# Side-chain replacements in a minibinder against a Marinifilaceae DUF4625 protein

The target was a DUF4625 domain-containing protein from Marinifilaceae.

Target sequence: MKILKYAMVLLFSSSLLSCGGGDDKKVDETKPTISLISPTTTVNITPGGVLNVNALLSDNVKLEEYVVKITYRGSKSVKNVEEFYFNSRSELDAYGNELPVVKGEKSFDLNFDIAVDAFARVGNYNFSISVEDQSGNIVEEMVQFEIVRP

Starting minibinder sequence: MTVAEILELIRQGLLRVREIRPDGPDTYWLLYTIDEDGPRPYRLHKLKITSAELLAIEDTHYERTRDAYPDEYEAYLERRRARQ

A model of the two together, with the target as the first chain:
Amino acid sequence: MKILKYAMVLLFSSSLLSCGGGDDKKVDETKPTISLISPTTTVNITPGGVLNVNALLSDNVKLEEYVVKITYRGSKSVKNVEEFYFNSRSELDAYGNELPVVKGEKSFDLNFDIAVDAFARVGNYNFSISVEDQSGNIVEEMVQFEIVRP
Amino acid sequence: MTVAEILELIRQGLLRVREIRPDGPDTYWLLYTIDEDGPRPYRLHKLKITSAELLAIEDTHYERTRDAYPDEYEAYLERRRARQ
């Protein structure tokens, strides 16, 4: 009974592993890759400063899109007050230029600057970059950093 | 756009000041975006302002956010005082 439970749990666990990770999956590398060069966890940024994004993106076939986001990690105490945020889908680089486009590339050296709002709240933030290939596979990297007052 | 209109958009929480870039002894370039339903990405706007207008913009921002971030408000007042 317990042994059969373990056998069924093991079979269930094996089935979950097979089902969850084993769609008769080829051990192929169709997922894209991200090598995040900047930012790092040691980056110190000030309000009104510049945060560099540098990442090597690649896919065995073709890239479709990346999404870069910055979000505040601290507690909010009042509704309708926005901390600093960034979303590559709706924003320009620090200089007012459109962000790089990776659609159709096998590899791409992503490099652009983010303007940190002049009045950005100091504290801890999450930086994330996600990359999708043209087959719909997605990977994500995340880094925490801090905005500090000089 | 005028500084008065910028101050009002800051009060409404619709304008993000992206950069304040020194230009001359008493002038700055204000770079900002406005949150609105429209073409994406948000357009980057640029306006030359004086030190007095910059102070008004800073005061308006920190007054709006004072209750949410009293620590930032106190730090701002300390920096403002230090600037003479």

All structures were modelled, and their consequences for binding were computed rather than tested by experiment.

## Arg16 to Asn and Arg18 to Thr

Replacing binder Arg16 with Asn and Arg18 with Thr was predicted to destabilize the complex severely relative to the starting design, which remained the reference. Both arginines, in the first strand, had formed salt bridges with target Glu91 and Asp117. The shorter, neutral side chains only grazed the target, suggesting that this acidic patch needed reach and positive charge.

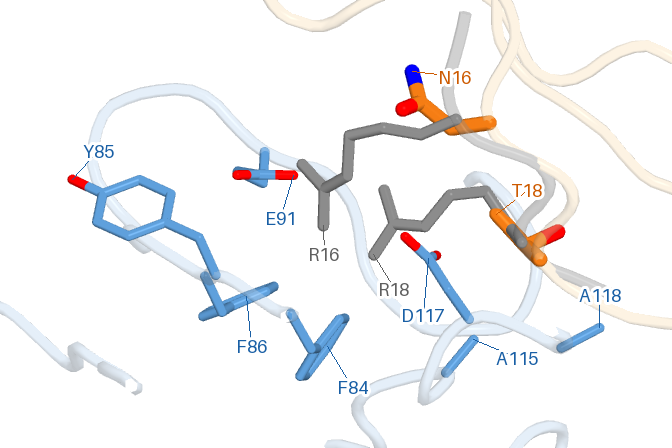
Arg16 to Asn and Arg18 to Thr near target Tyr85, Glu91 and Asp117, with old side chains gray, new ones orange and target residues blue. Dashes in these pictures mark polar contacts in a single prediction; only those that persist from model to model count as bonds in the text.

## His61 to Tyr

His61 to Tyr, in the binder's second helix, was computed to be highly unfavorable. The histidine had rested against target Phe119, whereas the variant could not be placed reliably on the target. The larger ring may not have fitted, although no contacts were available to confirm this.

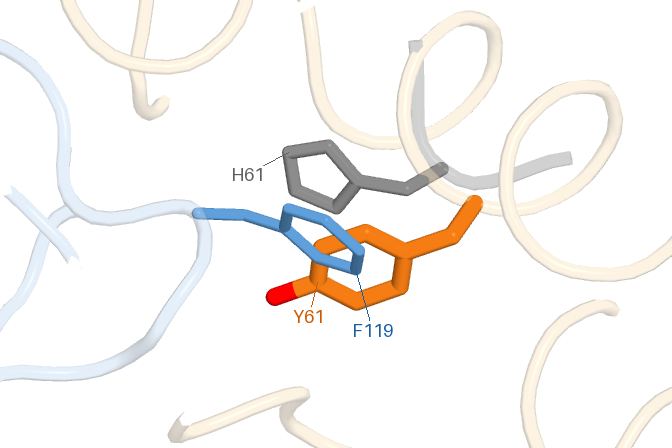
His61 to Tyr beside target Phe119, with the variant superimposed on the reference pose.

## Glu72 to Ala

In the binder's third helix, Glu72 to Ala was expected neither to help nor to hurt, and was not retained. Alanine gave up a salt bridge with target Arg149 and lay at the fringe of target Glu82 and Arg121. The bridge apparently contributed little, as often happens when charges are equally well satisfied by water.

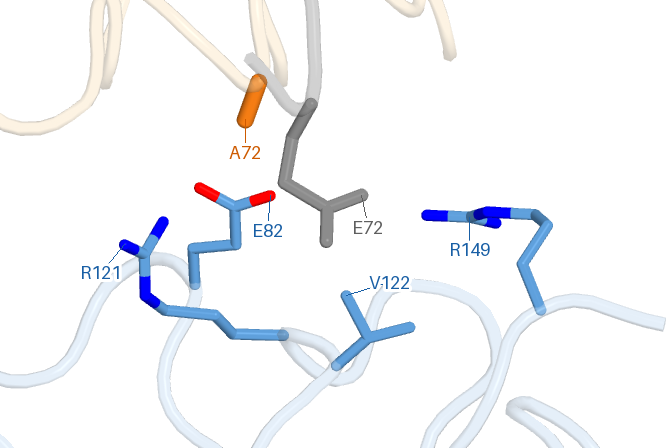
Glu72 to Ala with target Glu82, Arg121 and Arg149.

## Arg18 to Glu

The variant carrying Arg18 to Glu was predicted to bind far more weakly than the reference. Besides its salt bridges, the binder arginine had made hydrogen bonds to the backbone of target Ala115 and Ala118. No dependable arrangement emerged with glutamate, whose negative charge was probably repelled by target Glu91 and Asp117.

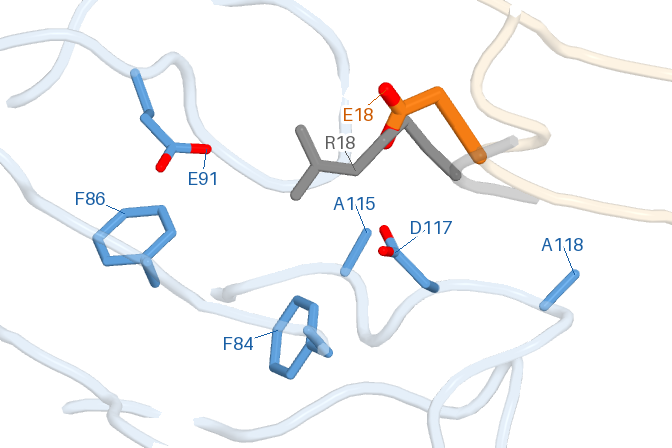
Arg18 to Glu among target Glu91, Ala115, Asp117 and Ala118.

## Leu44 to Val and Arg79 to Asp

Together, Leu44 to Val and Arg79 to Asp made the binder inferior by the score. Its loop residue Leu44 had touched target Tyr95 and Gly96, while Arg79, in its third helix, had lain against the similarly charged target Arg149. Neither new residue kept a consistent contact. Lost packing may have outweighed any relief of repulsion, but the two effects were not separated.

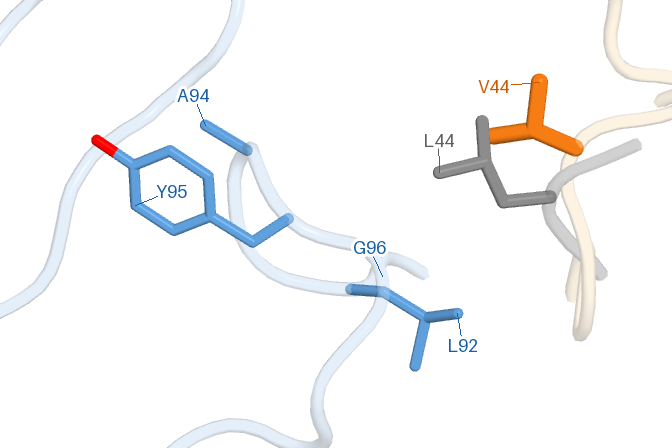
Leu44 to Val near target Leu92, Ala94, Tyr95 and Gly96.

## Tyr69 to Gly and Glu72 to Ala

Combining Tyr69 to Gly with Glu72 to Ala was expected to hurt greatly. Binder Tyr69, in a loop, had contacted target Val81, Glu83 and Arg121, with a hydrogen bond to Glu83, and the variant's placement was uncertain. Because the alanine replacement alone had been neutral, the likelier cause was glycine, which removed the ring and could loosen the loop.

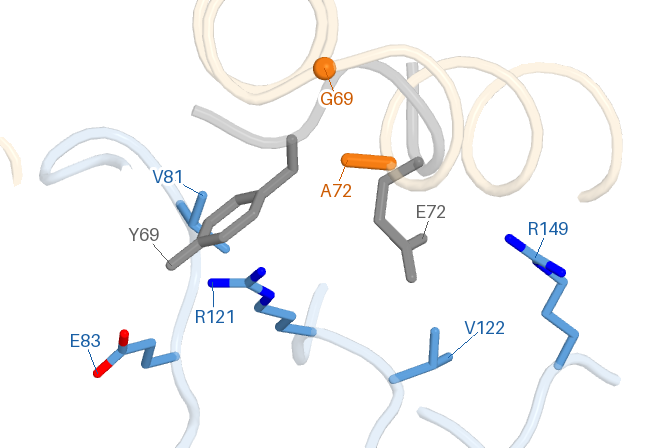
Tyr69 to Gly and Glu72 to Ala with target Val81, Glu83, Arg121 and Arg149.

## Pro41 to Ser

Pro41 to Ser, in a binder loop, was computed to be neutral, leaving the reference unchanged. Proline had leaned on target Glu91 and Leu92, while serine found no lasting partner. That packing therefore seemed dispensable.

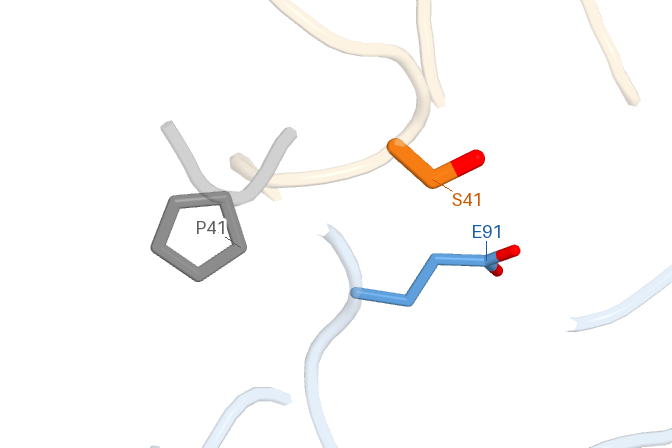
Pro41 to Ser near target Glu91, with the earlier binder superimposed on the new pose.

## Arg16 to Met and Arg79 to Glu

Much weaker binding was predicted for Arg16 to Met with Arg79 to Glu. The binder shifted, and methionine met target Glu82 in place of the arginine's partners, Tyr85, Glu91 and Asp117. Binder Val17 lost its backbone hydrogen bond to target Ala118, and the new glutamate formed no stable pair with target Arg149. Losing Arg16 plausibly unseated the strand, though neither replacement was examined alone.

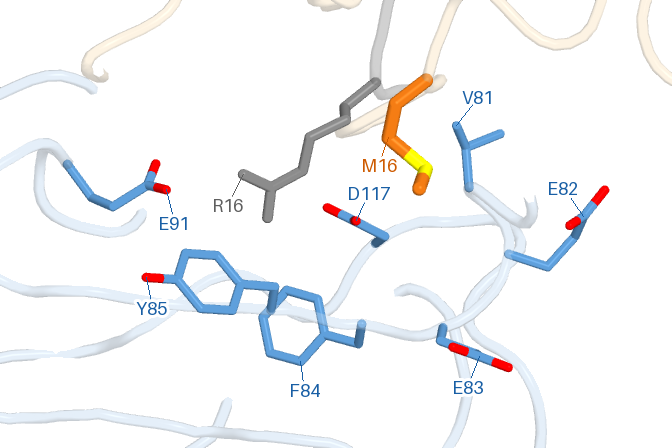
Arg16 to Met with target Glu82, Tyr85, Glu91 and Asp117.

## Ala68 to Leu

Ala68 to Leu, in the binder's second helix, was about equal by the score and was not adopted. Alanine had touched target Val78 and Val81, and leucine touched only Val81. The extra hydrophobic bulk appeared to be tolerated without finding more surface to cover.

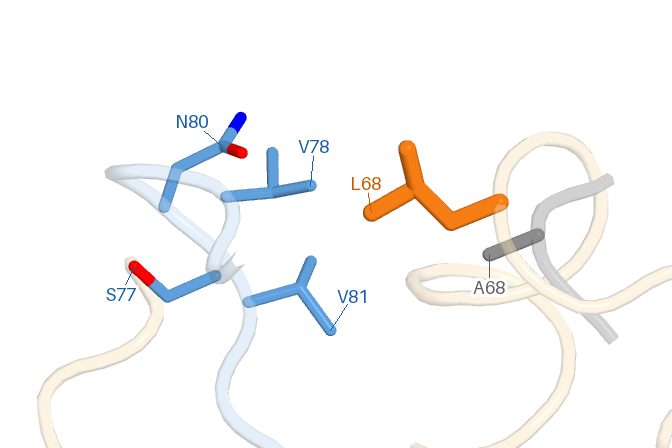
Ala68 to Leu beside target Val78 and Val81.

## Val17 to Glu and Arg79 to Trp

The pairing of Val17 to Glu and Arg79 to Trp was predicted to destabilize the complex greatly. Binder Val17 had lain against target Ala118 and Phe119, and binder Arg79 against target Arg149. Burying a carboxylate at the nonpolar site would be costly, but without a trustworthy model of the variant, a contribution from tryptophan could not be excluded.

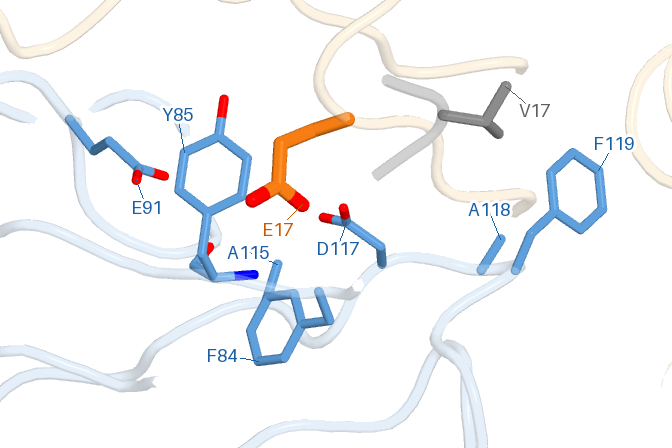
Val17 to Glu near target Ala118 and Phe119, with the variant overlaid on the reference pose.

## Glu58 to Asp

Shortening binder Glu58 to Asp, in the second helix, was computed to be unfavorable. Both side chains carried the same charge and lay against target Phe119, so the contacts did not explain the difference.

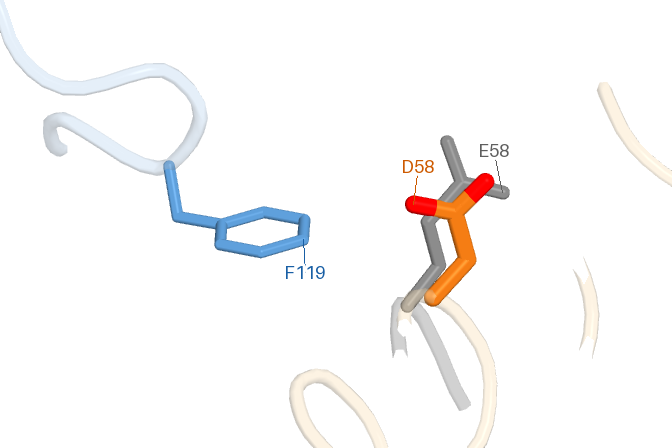
Glu58 to Asp beside target Phe119.

## Arg40 to Asn

Predicted binding was essentially unchanged by Arg40 to Asn, and the reference stood. This binder loop position lost its contact with target Ser90, and neighboring Pro41 left target Glu91 and Leu92. Binder Tyr42, however, settled against target Ser90 and Glu91, which may have compensated.

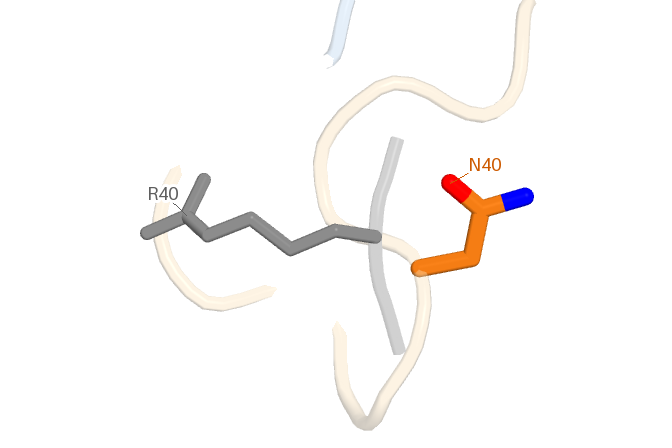
Arg40 to Asn, with the earlier binder overlaid on the new pose and no target residue near enough to draw.

## Glu72 to Ser

Glu72 to Ser was predicted to stabilize the complex, and this variant became the reference. The binder exchanged its salt bridge to target Arg149 for a hydrogen bond to target Arg121. Since alanine had removed the same bridge without benefit, the hydroxyl's new bond was a reasonable explanation. Elsewhere, binder Tyr42 gained packing against target Ser90, while binder Val17 lost its packing against target Ala118.

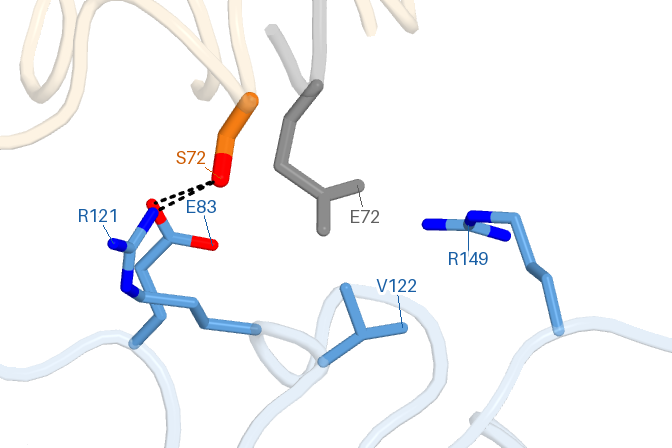
Glu72 to Ser with target Glu83, Arg121 and Arg149.

## Tyr69 to Glu

Against the new reference, Tyr69 to Glu was far inferior by the score. Glutamate formed a salt bridge with target Arg121 but gave up the ring's contacts with target Val81 and Glu83. Hydrogen bonds from binder Arg18 to target Ala115 and from binder Tyr42 to target Ser90 also disappeared. As with glycine, the result suggested that broad aromatic packing was hard to replace here.

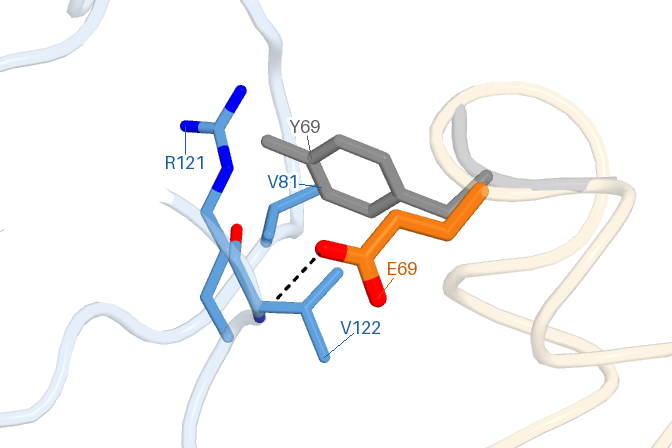
Tyr69 to Glu near target Val81 and Arg121, with the earlier binder superimposed on the new pose.

## Ile57 to Met

In the binder's second helix, Ile57 to Met was expected to hurt substantially. Isoleucine had sat against target Phe119, which methionine only brushed, and binder Pro41 lost contact with target Glu91. A branched, less flexible side chain may have matched the ring in a way that hydrophobicity alone could not.

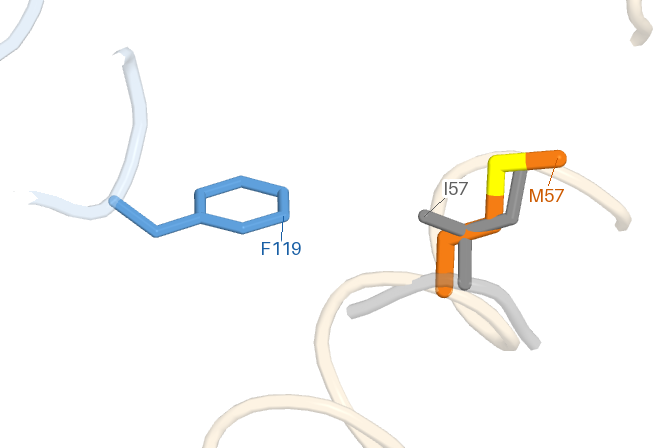
Ile57 to Met beside target Phe119.

## Arg40 to Lys and Leu44 to Trp

With Arg40 to Lys and Leu44 to Trp, the binder was predicted to bind more tightly, and both replacements joined Ser72 in the reference. Lysine preserved the contact with target Ser90. Leucine had reached only target Gly96 in the preceding reference, whereas tryptophan spread across target Leu92, Ala94, Gly96 and Ala115. Covering this largely nonpolar patch with a broad indole ring was a plausible source of the gain, although neither replacement was isolated.

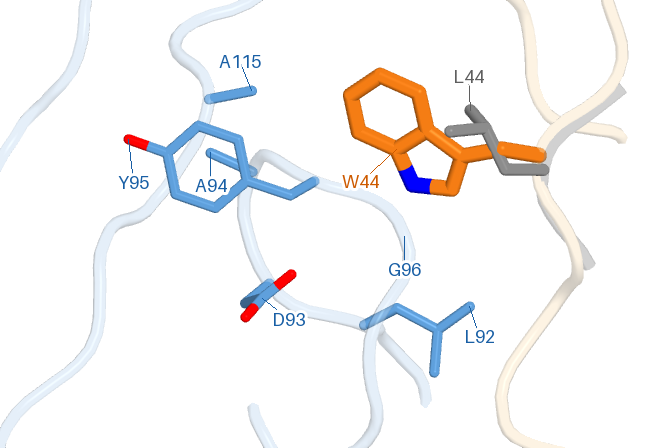
Leu44 to Trp with target Leu92, Ala94, Gly96 and Ala115.

## Val17 to His and His61 to Ile

Val17 to His combined with His61 to Ile was computed to be strongly unfavorable. Both original binder residues had contacted target Phe119, and the valine had shared a backbone hydrogen bond with target Ala118. Modelling gave no convincing placement for the variant. Either replacement could have disturbed the fit around the phenylalanine.

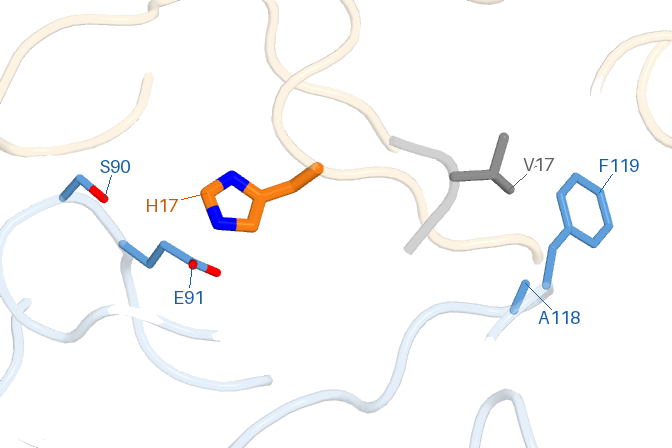
Val17 to His near target Ala118 and Phe119, with the variant superimposed on the reference pose.

## Arg18 to Leu and Tyr42 to His

A large destabilization was predicted for Arg18 to Leu with Tyr42 to His, and neither was kept. Leucine could not reproduce the salt bridges to target Glu91 and Asp117, and histidine only skimmed target Ser90, without the former backbone hydrogen bond. A new salt bridge between binder Asp35 and target Lys79 evidently did not compensate. The outcome agreed with the other replacements of Arg18, though histidine may have shared the responsibility.

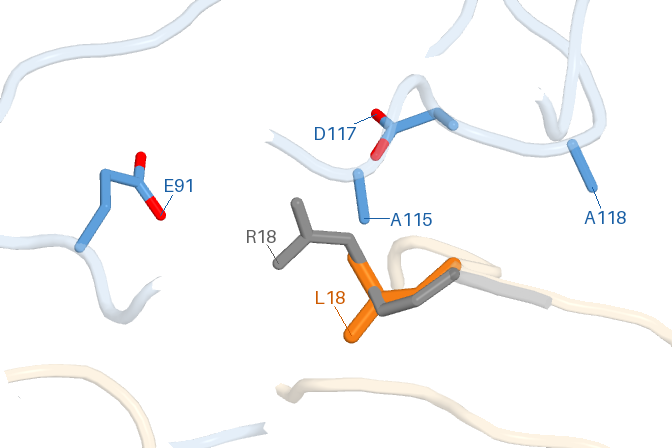
Arg18 to Leu among target Glu91, Ala115, Asp117 and Ala118.

## Final design: Arg40 to Lys, Leu44 to Trp and Glu72 to Ser

The best design carried these three replacements and was far superior to the starting design by the score, with a confidently modelled interface.

Final sequence: MTVAEILELIRQGLLRVREIRPDGPDTYWLLYTIDEDGPKPYRWHKLKITSAELLAIEDTHYERTRDAYPDSYEAYLERRRARQ

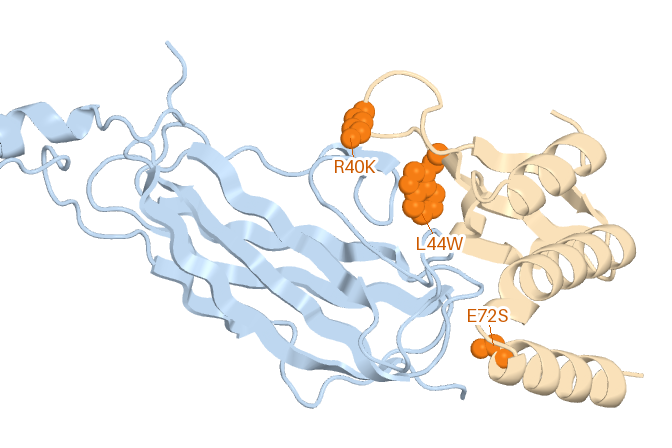
The final complex, with the target pale blue, the binder pale orange and the side chains of Lys40, Trp44 and Ser72 as orange spheres.

The predictions favored arginines at binder positions 16 and 18, facing target Glu91 and Asp117, with the more direct evidence for Arg18. Around target Phe119 they favored keeping binder Val17, Ile57, Glu58 and His61, along with the strand's backbone hydrogen bonds to target Ala118. Near target Arg121, they preferred an aromatic residue at binder position 69 and a small hydroxyl-bearing one at 72. Tryptophan at binder position 44, accompanied by Lys40, suited the patch around target Leu92 and Ala115.

Binder positions 40, 41 and 68 tolerated the replacements tried. The models argued against neutralizing or reversing the strand's positive charges, reshaping the side chains around target Phe119 even conservatively, and trading the ring of binder Tyr69 for a salt bridge.